A nanobody against a MoaD/ThiS family protein from Thermoprotei

The surface that the starting nanobody covered on this MoaD/ThiS family protein comprised a hydrophobic patch of strand residues, an adjoining loop bearing acidic side chains, a helical leucine and the C-terminal tail.

Target sequence: MNNFIKIKVRYLGSLSIEITSEEEYTFDQEISLRDLLKKLLERHEKLERVISSKGDLKPGYMMFINEIDYQLIGLDYVFKESSEIVIMPISHGGDI

Starting nanobody: EVQLVESGGGLVQAGGSLRLSCAASGFIFRILSTTWYRQAPGKEREWVAAINSRGLIIYADSVKGRFTISRDNSKNTVYLQMNSLKPEDTAVYYCNVFVLTRSGEMANYWGQGTQVTVSS

This is the structural model for those sequences.
């Protein structure tokens, strides 16, 4: 029986240099997006300018969950299957 | 380079319809997702609807059943069909495209916005 969930996290732009280009987490239990973000911050303290201690994204950054803006999905979303997350600075034209 | 052209905004009476377009062009290998946002005067920008490269579609609760997002991949264009419009839908509507560029980079791009005004 295989109940593992794999979450790939990709960091783009300046984050790919400051943190890493990508990493993967394997969980044997369900995890919320909020709790995943807290784990990213625990692993990479340089993410403190990107992720708040309460597990949310700070202004100036975008995050895509399976290519969808996380704001449409919500921080209380619980991952049910293996997924890909992309975190990046706001790139072009955007002003939050 | 990537260019976005938003269109389809205008003035319409409550209960009416508008169709917005977000046409992307330029140095694009693949569009990964398109998200529509809106911002009313004095309010924060809020999300409205999104579609990804695999066809997953999500709507904000406030627009479900009234708005339909769709995509024409041959034109790199995403549409937002807005029906049963209400005065509270009045806002500048923006699209954001998350892309893989031909240089191999992933990036996001924002349009300049299109005004939607719904009068009673």
């Amino acid at each position: 029986m295989n109940n593992f969930i794999k979450i790939k996290v990709r960091y783009l732009g300046s984050l790919s240099i400051e943190i890493t280009s990508e990493e993967e987490y394997t969980f044997d239990q369900e995890i919320s997006l909020r709790d995943l973000l807290k784990k990213l911050l625990e692993r990479h303290e340089k993410l403190e300018r990107v992720i708040s201690s309460k597990g949310d994204l700070k202004p100036g950054y975008m995050m895509f969950i399976n290519e969808i803006d996380y704001q449409l999905i919500g921080l209380d979303y619980v991952f049910k299957e293996s997924s890909e997350i992309v975190i990046m600075p706001i790139s072009h034209g955007g002003d939050i | 380079e990537v260019q976005l052209v938003e269109s389809g905004g205008g003035l319409v009476q409550a209960g009416g319809s508008l169709r917005l377009s977000c046409a992307a062009s330029g140095f694009i290998f693949r569009i990964l997702s398109t998200t529509w946002y809106r911002q009313a005067p004095g309010k924060e920008r809020e999300w409205v609807a999104a579609i990804n490269s695999r066809g997953l579609i999500i709507y904000a609760d406030s627009v479900k059943g009234r708005f339909t997002i769709s995509r024409d991949n041959s034109k790199n264009t995403v549409y937002l069909q807005m029906n049963s419009l209400k005065p509270e839908d009045t806002a500048v509507y923006y699209c954001n495209v998350f892309v893989l560029t031909r240089s191999g980079e992933m990036a996001n791009y924002w349009g300049q916005g299109t005004q939607v005004t719904v009068s009673s």

Residues are numbered sequentially along each chain, not by an antibody convention. Every structure described here, and every gain, loss or lack of change in binding, was computed rather than measured.

At the outset, the binder's Ser33, Asn52 and Ser53, in CDR1 and CDR2, hydrogen-bonded to the target loop at Asn66 and Glu67. Its Thr35, Trp47 and Ile58 lay against the target's Leu72, while CDR3 covered the target's Met62, Phe64, Val86 and Met88 and reached the tail. Each round altered the best design so far and was compared with it.

Round 1. The binder's alanine 50, a CDR2 residue that only grazed the target's Ile68 and Leu72, was changed to tryptophan. The change was predicted to hurt binding and was dropped. The complex could not be modelled with confidence, perhaps because a space suited to a methyl group could not hold an indole ring.

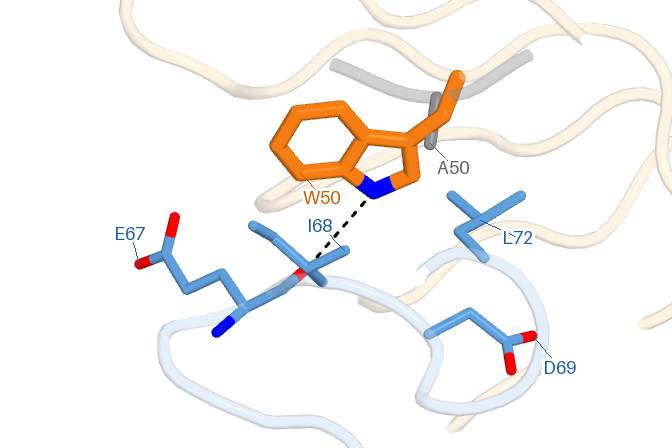
Alanine 50 to tryptophan, with the old side chain in gray, the new one in orange and the target's Glu67, Ile68, Asp69 and Leu72 in blue. These views use one predicted model apiece and draw its polar contacts as dashes; the description keeps to bonds found in a majority of the models.

Round 2. In CDR3, methionine 106 was changed to leucine and alanine 107 to arginine. The methionine had rested on the target's Leu12, and the alanine had brushed its Met88, Ser91 and His92. The pair was predicted to favor complex formation and was carried forward. The binder shifted, seating Leu106 on the target's Met62, Phe64 and Met88, while Arg107 found no lasting partner. The binder's Leu32, Phe98 and Trp110 gained packing, though its Tyr37 lost a hydrogen bond to the target's Asp69. Better coverage of the hydrophobic patch was a plausible cause, but neither substitution was tested alone.

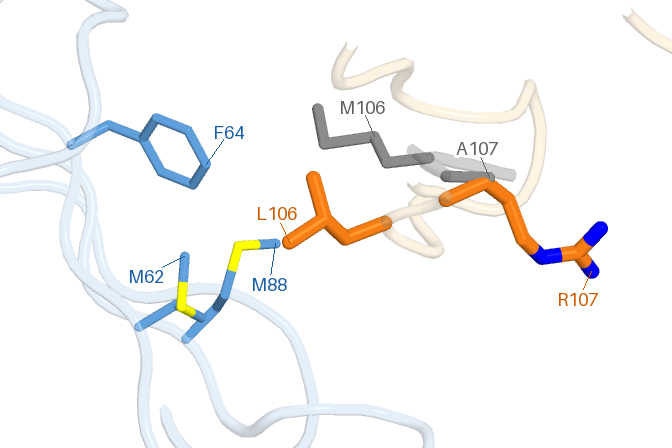
Methionine 106 to leucine and alanine 107 to arginine near the target's Met62, Phe64 and Met88, with the old binder laid onto the new pose.

Round 3. Asparagine 108 of CDR3, now barely reaching the target's Ile96, was changed to leucine. Predicted affinity stayed about the same, and the asparagine was retained. Leu108 packed on the target's Met62 and Phe64, but the binder moved, and its Leu32 and Phe98 lost contacts with that patch. The gains and losses may have cancelled.

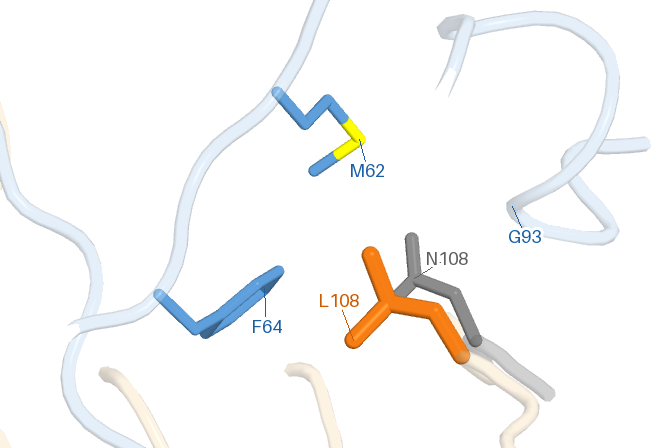
Asparagine 108 to leucine near the target's Met62, Phe64 and Gly93, with the old binder laid onto the new pose.

Round 4. In CDR2, leucine 56 was changed to isoleucine and isoleucine 58 to phenylalanine. The first had packed on the target's Asn66 and Ile68, the second on its Ile68 and Leu72. Judged against the best design so far, the variant's predicted hold was far looser, and it was discarded. No reliable arrangement emerged. Both substitutions preserved hydrophobicity, which suggested that shape mattered at one or both sites.

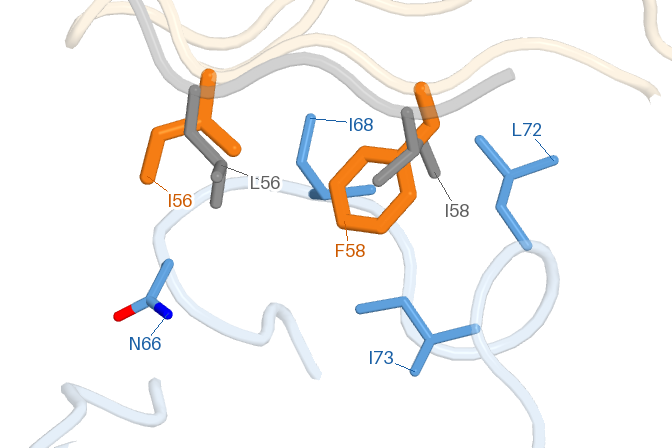
Leucine 56 to isoleucine and isoleucine 58 to phenylalanine, beside the target's Asn66, Ile68, Leu72 and Ile73.

Round 5. The binder's asparagine 108, with its faint contact to the target's Ile96, was changed to methionine. The variant was expected to bind about as strongly as the best design so far and was not adopted. Met108 packed on Ile96, while the binder's Leu32 left the target's Phe64. Extra contact with the tail apparently brought no net benefit.

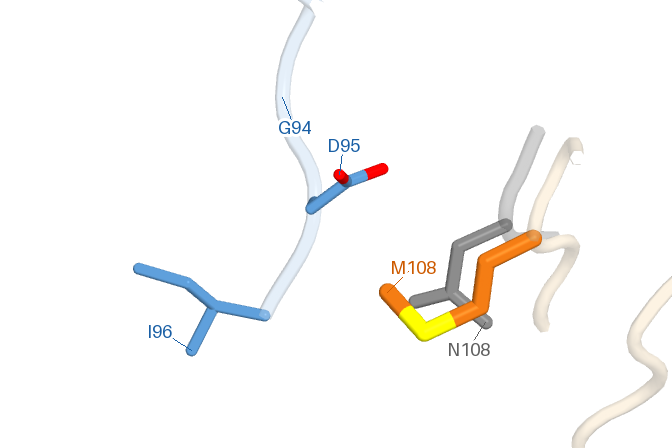
Asparagine 108 to methionine, beside the target's Gly94, Asp95 and Ile96.

Round 6. Threonine 35 of CDR1 was changed to valine, and serine 53 of CDR2 to histidine. The threonine had touched the target's Leu72, and the serine had hydrogen-bonded to its Glu67 through both backbone and side chain. This form of the binder was predicted to grip the target far less tightly and was set aside. Its placement was uncertain. A bulky imidazole could have disrupted the close pairing with Glu67, although this round could not separate the two substitutions.

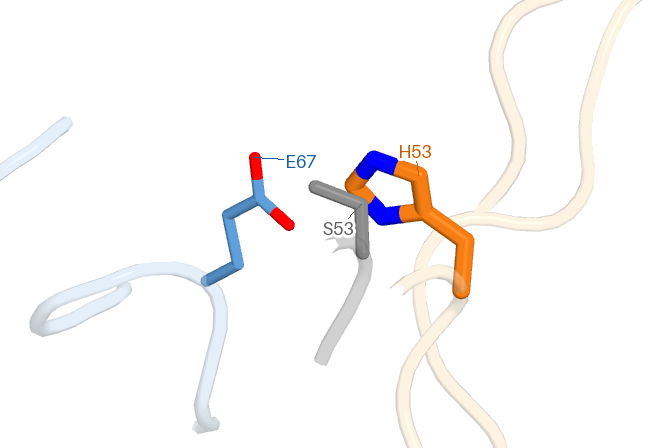
Serine 53 to histidine, beside the target's Glu67.

Round 7. The binder's serine 53, hydrogen-bonded to the target's Glu67, was changed to aspartate, and its asparagine 108, at the fringe of the target's Ile96, to histidine. The change was predicted to hurt binding severely and was rejected. The model gave no trustworthy complex. Aspartate would have replaced a hydrogen-bond donor with a negative charge beside a glutamate, a likely liability, though His108 may have contributed.

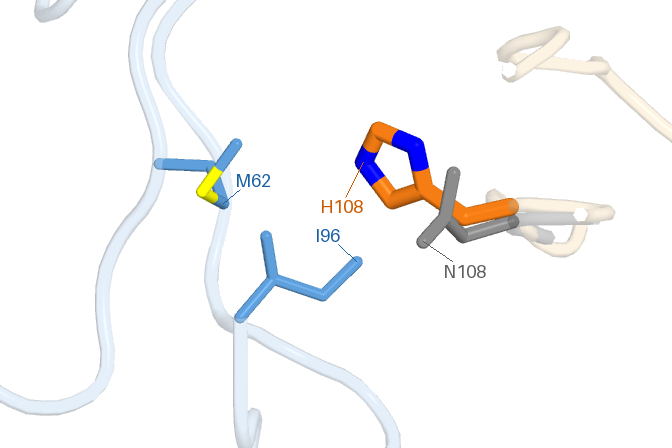
Asparagine 108 to histidine near the target's Met62 and Ile96, with the variant laid onto the earlier design's pose.

Round 8. The binder's asparagine 96, at the base of CDR3 and by now without a steady target contact, was changed to valine. By prediction, valine disfavored complex formation, so the asparagine stayed. The variant could not be placed confidently, and the contacts did not explain why.

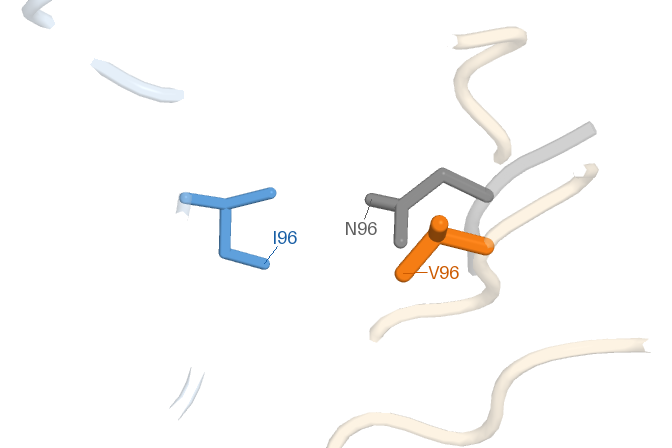
The binder's asparagine 96 to valine, shown with the target's Ile96.

Round 9. The binder's threonine 35, lying on the target's Leu72, was changed to glutamate, and its arginine 54, a CDR2 residue that skimmed the target's Glu67, to lysine. Predicted affinity went down sharply, and neither was kept. No dependable structure resulted. Lysine preserved the charge at 54, whereas glutamate brought a carboxylate toward the target's Leu72 and acidic Asp69, making it the likelier, though unproven, cause.

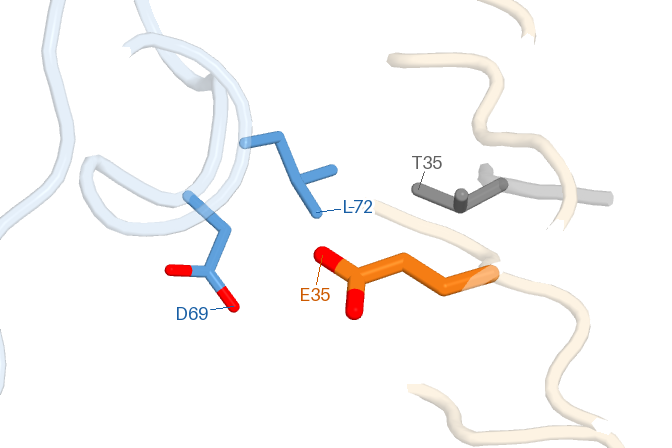
Threonine 35 to glutamate, beside the target's Asp69 and Leu72.

Round 10. The binder's asparagine 108, still just touching the target's Ile96, was changed to serine. The modelled hold was neither firmer nor looser than that of the best design so far, which stood. Ser108 only brushed the target's Gly93, Gly94 and Asp95. With leucine, methionine and serine all roughly neutral, the position seemed permissive in this design.

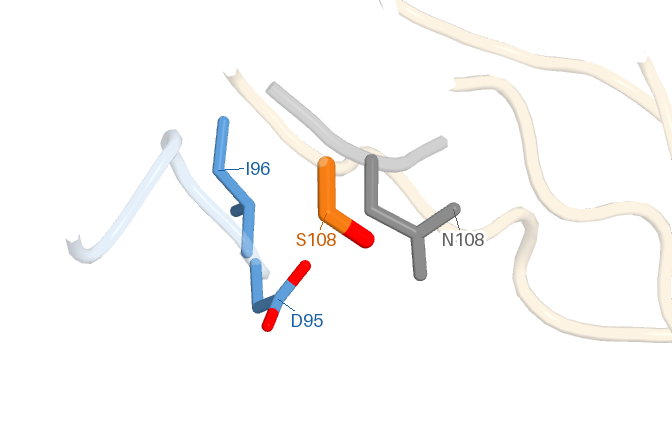
Asparagine 108 to serine, beside the target's Asp95 and Ile96.

Round 11. Phenylalanine 98 of CDR3, which packed on the target's Met62 and Phe64, was changed to leucine. The variant was predicted to bind more strongly and became the best design so far. Leu98 kept the contact with Phe64, and the binder's Leu106 regained the target's Leu12, while its Leu32 and Asn52 lost packing on the target's Phe64 and Glu67, respectively. The smaller side chain may have let CDR3 settle more comfortably, though the contacts alone did not account for the gain.

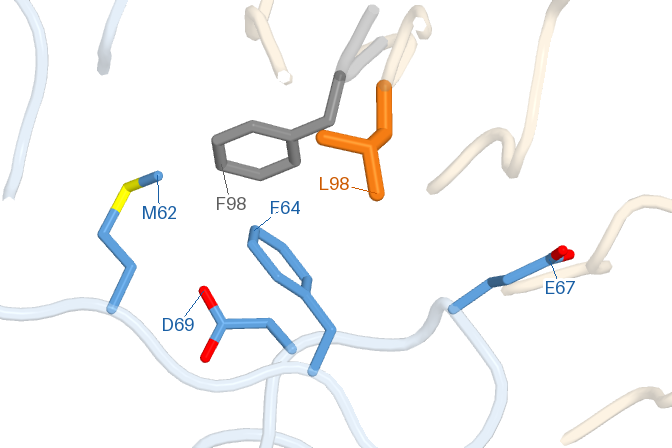
Phenylalanine 98 to leucine, among the target's Met62, Phe64, Glu67 and Asp69.

Round 12. The binder's threonine 35 was changed to valine and its asparagine 108 to leucine. The threonine by then barely met the target's Leu72, and the asparagine lightly touched its Met62, Phe64, Gly94 and Ile96. This form was predicted to grip the target far more tightly, and both substitutions were carried forward. Val35 packed on Leu72 and Leu108 on Phe64, while the binder's Ile58 and Leu106 gave up the target's Ile68 and Phe64, respectively. Replacing polar groups that faced hydrocarbon probably helped. Leu108 had been neutral alone, but before Leu98 was present, so the credit could not be divided. Valine's acceptance here also pointed to His53 as the difficulty in round 6.

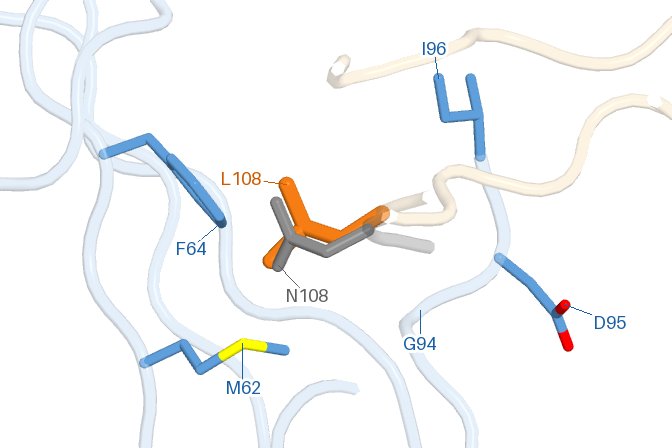
Asparagine 108 to leucine, near the target's Met62, Phe64, Gly94, Asp95 and Ile96.

Round 13. The binder's alanine 50, in glancing contact with the target's Ile68 and Leu72, was changed to tyrosine, and its leucine 98, packed on the target's Phe64 and Glu67, to serine. The change was predicted to hurt binding greatly and was abandoned. The binding geometry was left unresolved. Tyrosine may have crowded the site, as tryptophan seemed to, and serine would have removed hydrophobic packing; either could have sufficed.

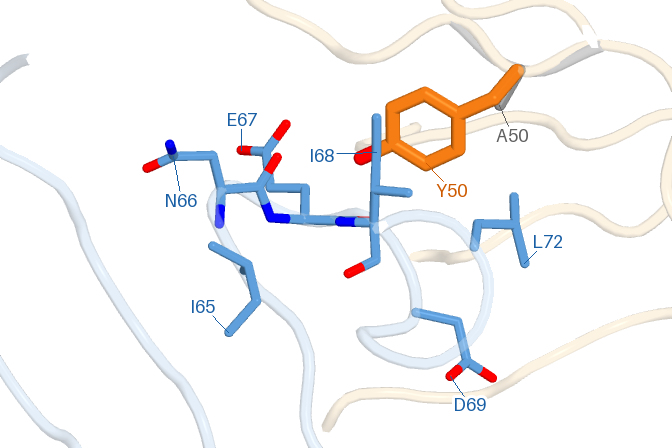
Alanine 50 to tyrosine beside the target's Ile65 to Asp69 and Leu72, with the variant laid onto the earlier design's pose.

Round 14. The binder's isoleucine 58, resting on the target's Leu72, was changed to aspartate. Aspartate was computed to disfavor complex formation strongly and was not kept. No convincing complex was obtained. A short, charged side chain would have covered the leucine poorly and been costly to withdraw from water.

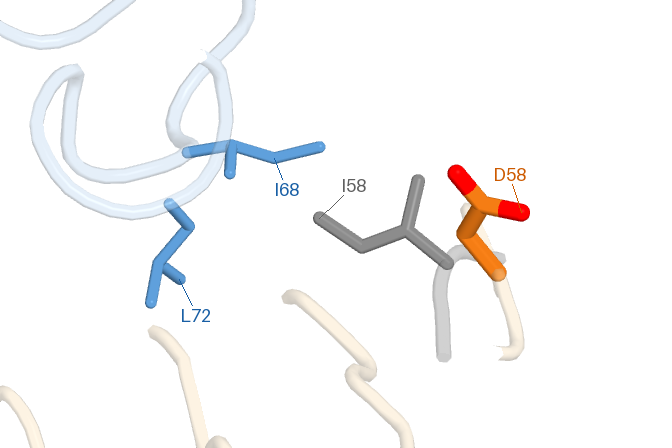
Isoleucine 58 to aspartate, beside the target's Ile68 and Leu72.

Round 15. Asparagine 52 of CDR2, which hydrogen-bonded to the backbone of the target's Asn66 and packed on its Ile68, was changed to leucine. Predicted affinity fell steeply, so the asparagine remained. The binder's position became uncertain. Leucine is similar in size but has no amide, which suggested that the hydrogen bond mattered more than added hydrophobicity.

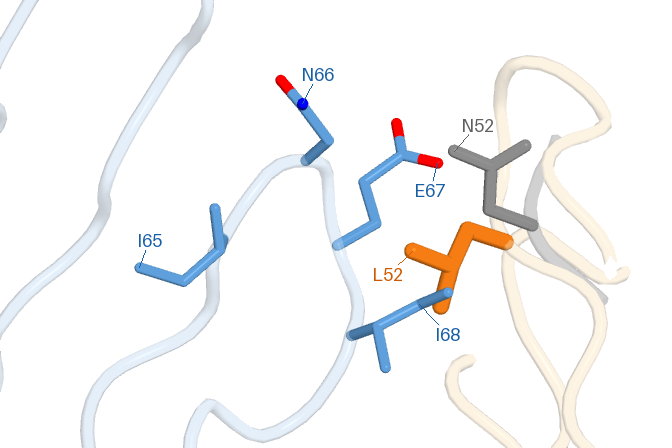
Asparagine 52 to leucine beside the target's Ile65, Asn66, Glu67 and Ile68, with the variant laid onto the earlier design's pose.

Round 16. The binder's isoleucine 58, in contact with the target's Leu72, was changed to glutamate. Against the best design so far, the predicted hold was much looser, and the substitution was discarded. Again no credible structure emerged. Glutamate's extra length brought no rescue relative to aspartate, implying that a carboxylate was ill suited to this hydrophobic spot.

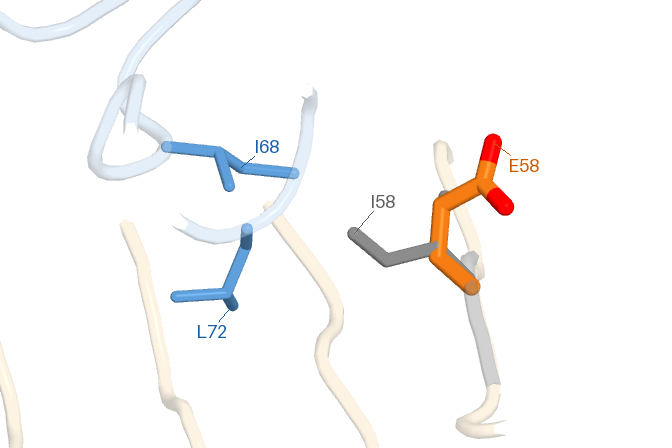
Isoleucine 58 to glutamate near the target's Ile68 and Leu72, with the variant laid onto the earlier design's pose.

Round 17. Glycine 104 of CDR3, which just grazed the target's Ile96, was changed to alanine. The variant was expected to bind about as strongly as the best design so far, and the glycine was retained. Ala104 made no persistent target contact, so the added methyl group presumably lay outside the interface.

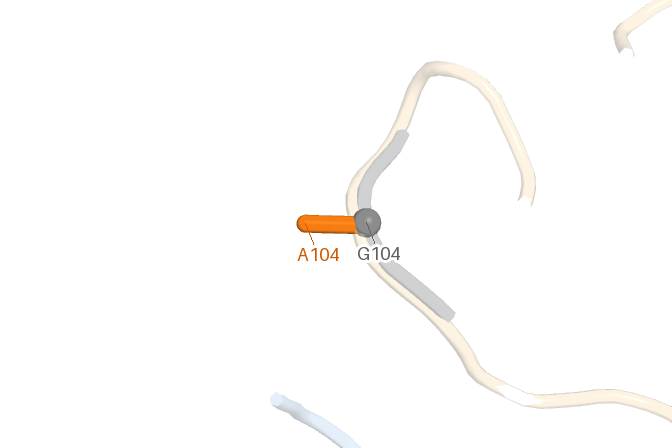
Glycine 104 to alanine, with no target residue close enough to be drawn.

Round 18. The binder's arginine 107, faintly touching the target's His92, was changed to tyrosine, and its leucine 108, packed on the target's Phe64, to serine. This form was predicted to grip the target less tightly and was not adopted. Neither new residue held a contact, and the binder shifted, returning its Leu106 to Phe64. Losing the Leu108 packing was a plausible cause, but serine had been neutral in place of asparagine earlier, and the tyrosine's share was unknown.

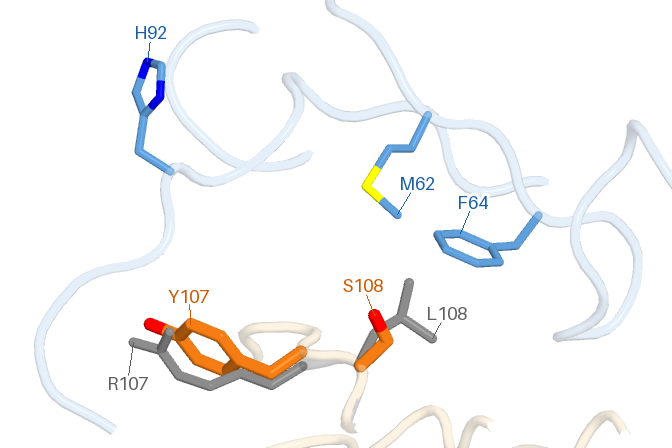
Arginine 107 to tyrosine and leucine 108 to serine, near the target's Met62, Phe64 and His92.

The best design overall was that of round 12, carrying Val35, Leu98, Leu106, Arg107 and Leu108. Its interface was modelled with confidence, and it was predicted to bind far better than the starting nanobody.

Final nanobody: EVQLVESGGGLVQAGGSLRLSCAASGFIFRILSTVWYRQAPGKEREWVAAINSRGLIIYADSVKGRFTISRDNSKNTVYLQMNSLKPEDTAVYYCNVLVLTRSGELRLYWGQGTQVTVSS

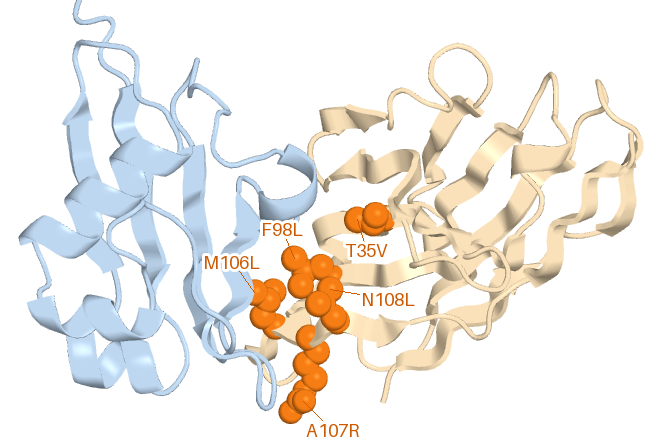
The whole final complex, with the target in pale blue, the binder in pale orange and the side chains that differ from the start as orange spheres.

For this target, the predictions favored a polar anchor flanked by hydrophobic contacts. The anchor consisted of the binder's Ser33, Asn52 and Ser53, small polar residues hydrogen-bonded to the target's Asn66 and Glu67. On one side, the binder's Val35, Trp47 and Ile58 covered the target's Leu72, and its Leu56 met the target's Ile68. On the other, leucines at binder positions 98 and 108 covered the target's Phe64, while Leu106 packed on the target's Leu12 and made a backbone hydrogen bond with its Gly94. Where side chains were varied on these flanks, medium-sized aliphatic ones fared best.

The predictions argued against a large aromatic at binder position 50, leucine at 52, acids at 58 and valine at 96. Less certainly, since the substitutions came in pairs, they also argued against glutamate at 35, histidine or aspartate at 53, reshaping 56 and 58 together, and serine at 98 or in place of Leu108. Added contact with the tail alone brought no predicted gain, and the binder's Glu105 remained near the target's like-charged Asp95, a possible liability that was never tested.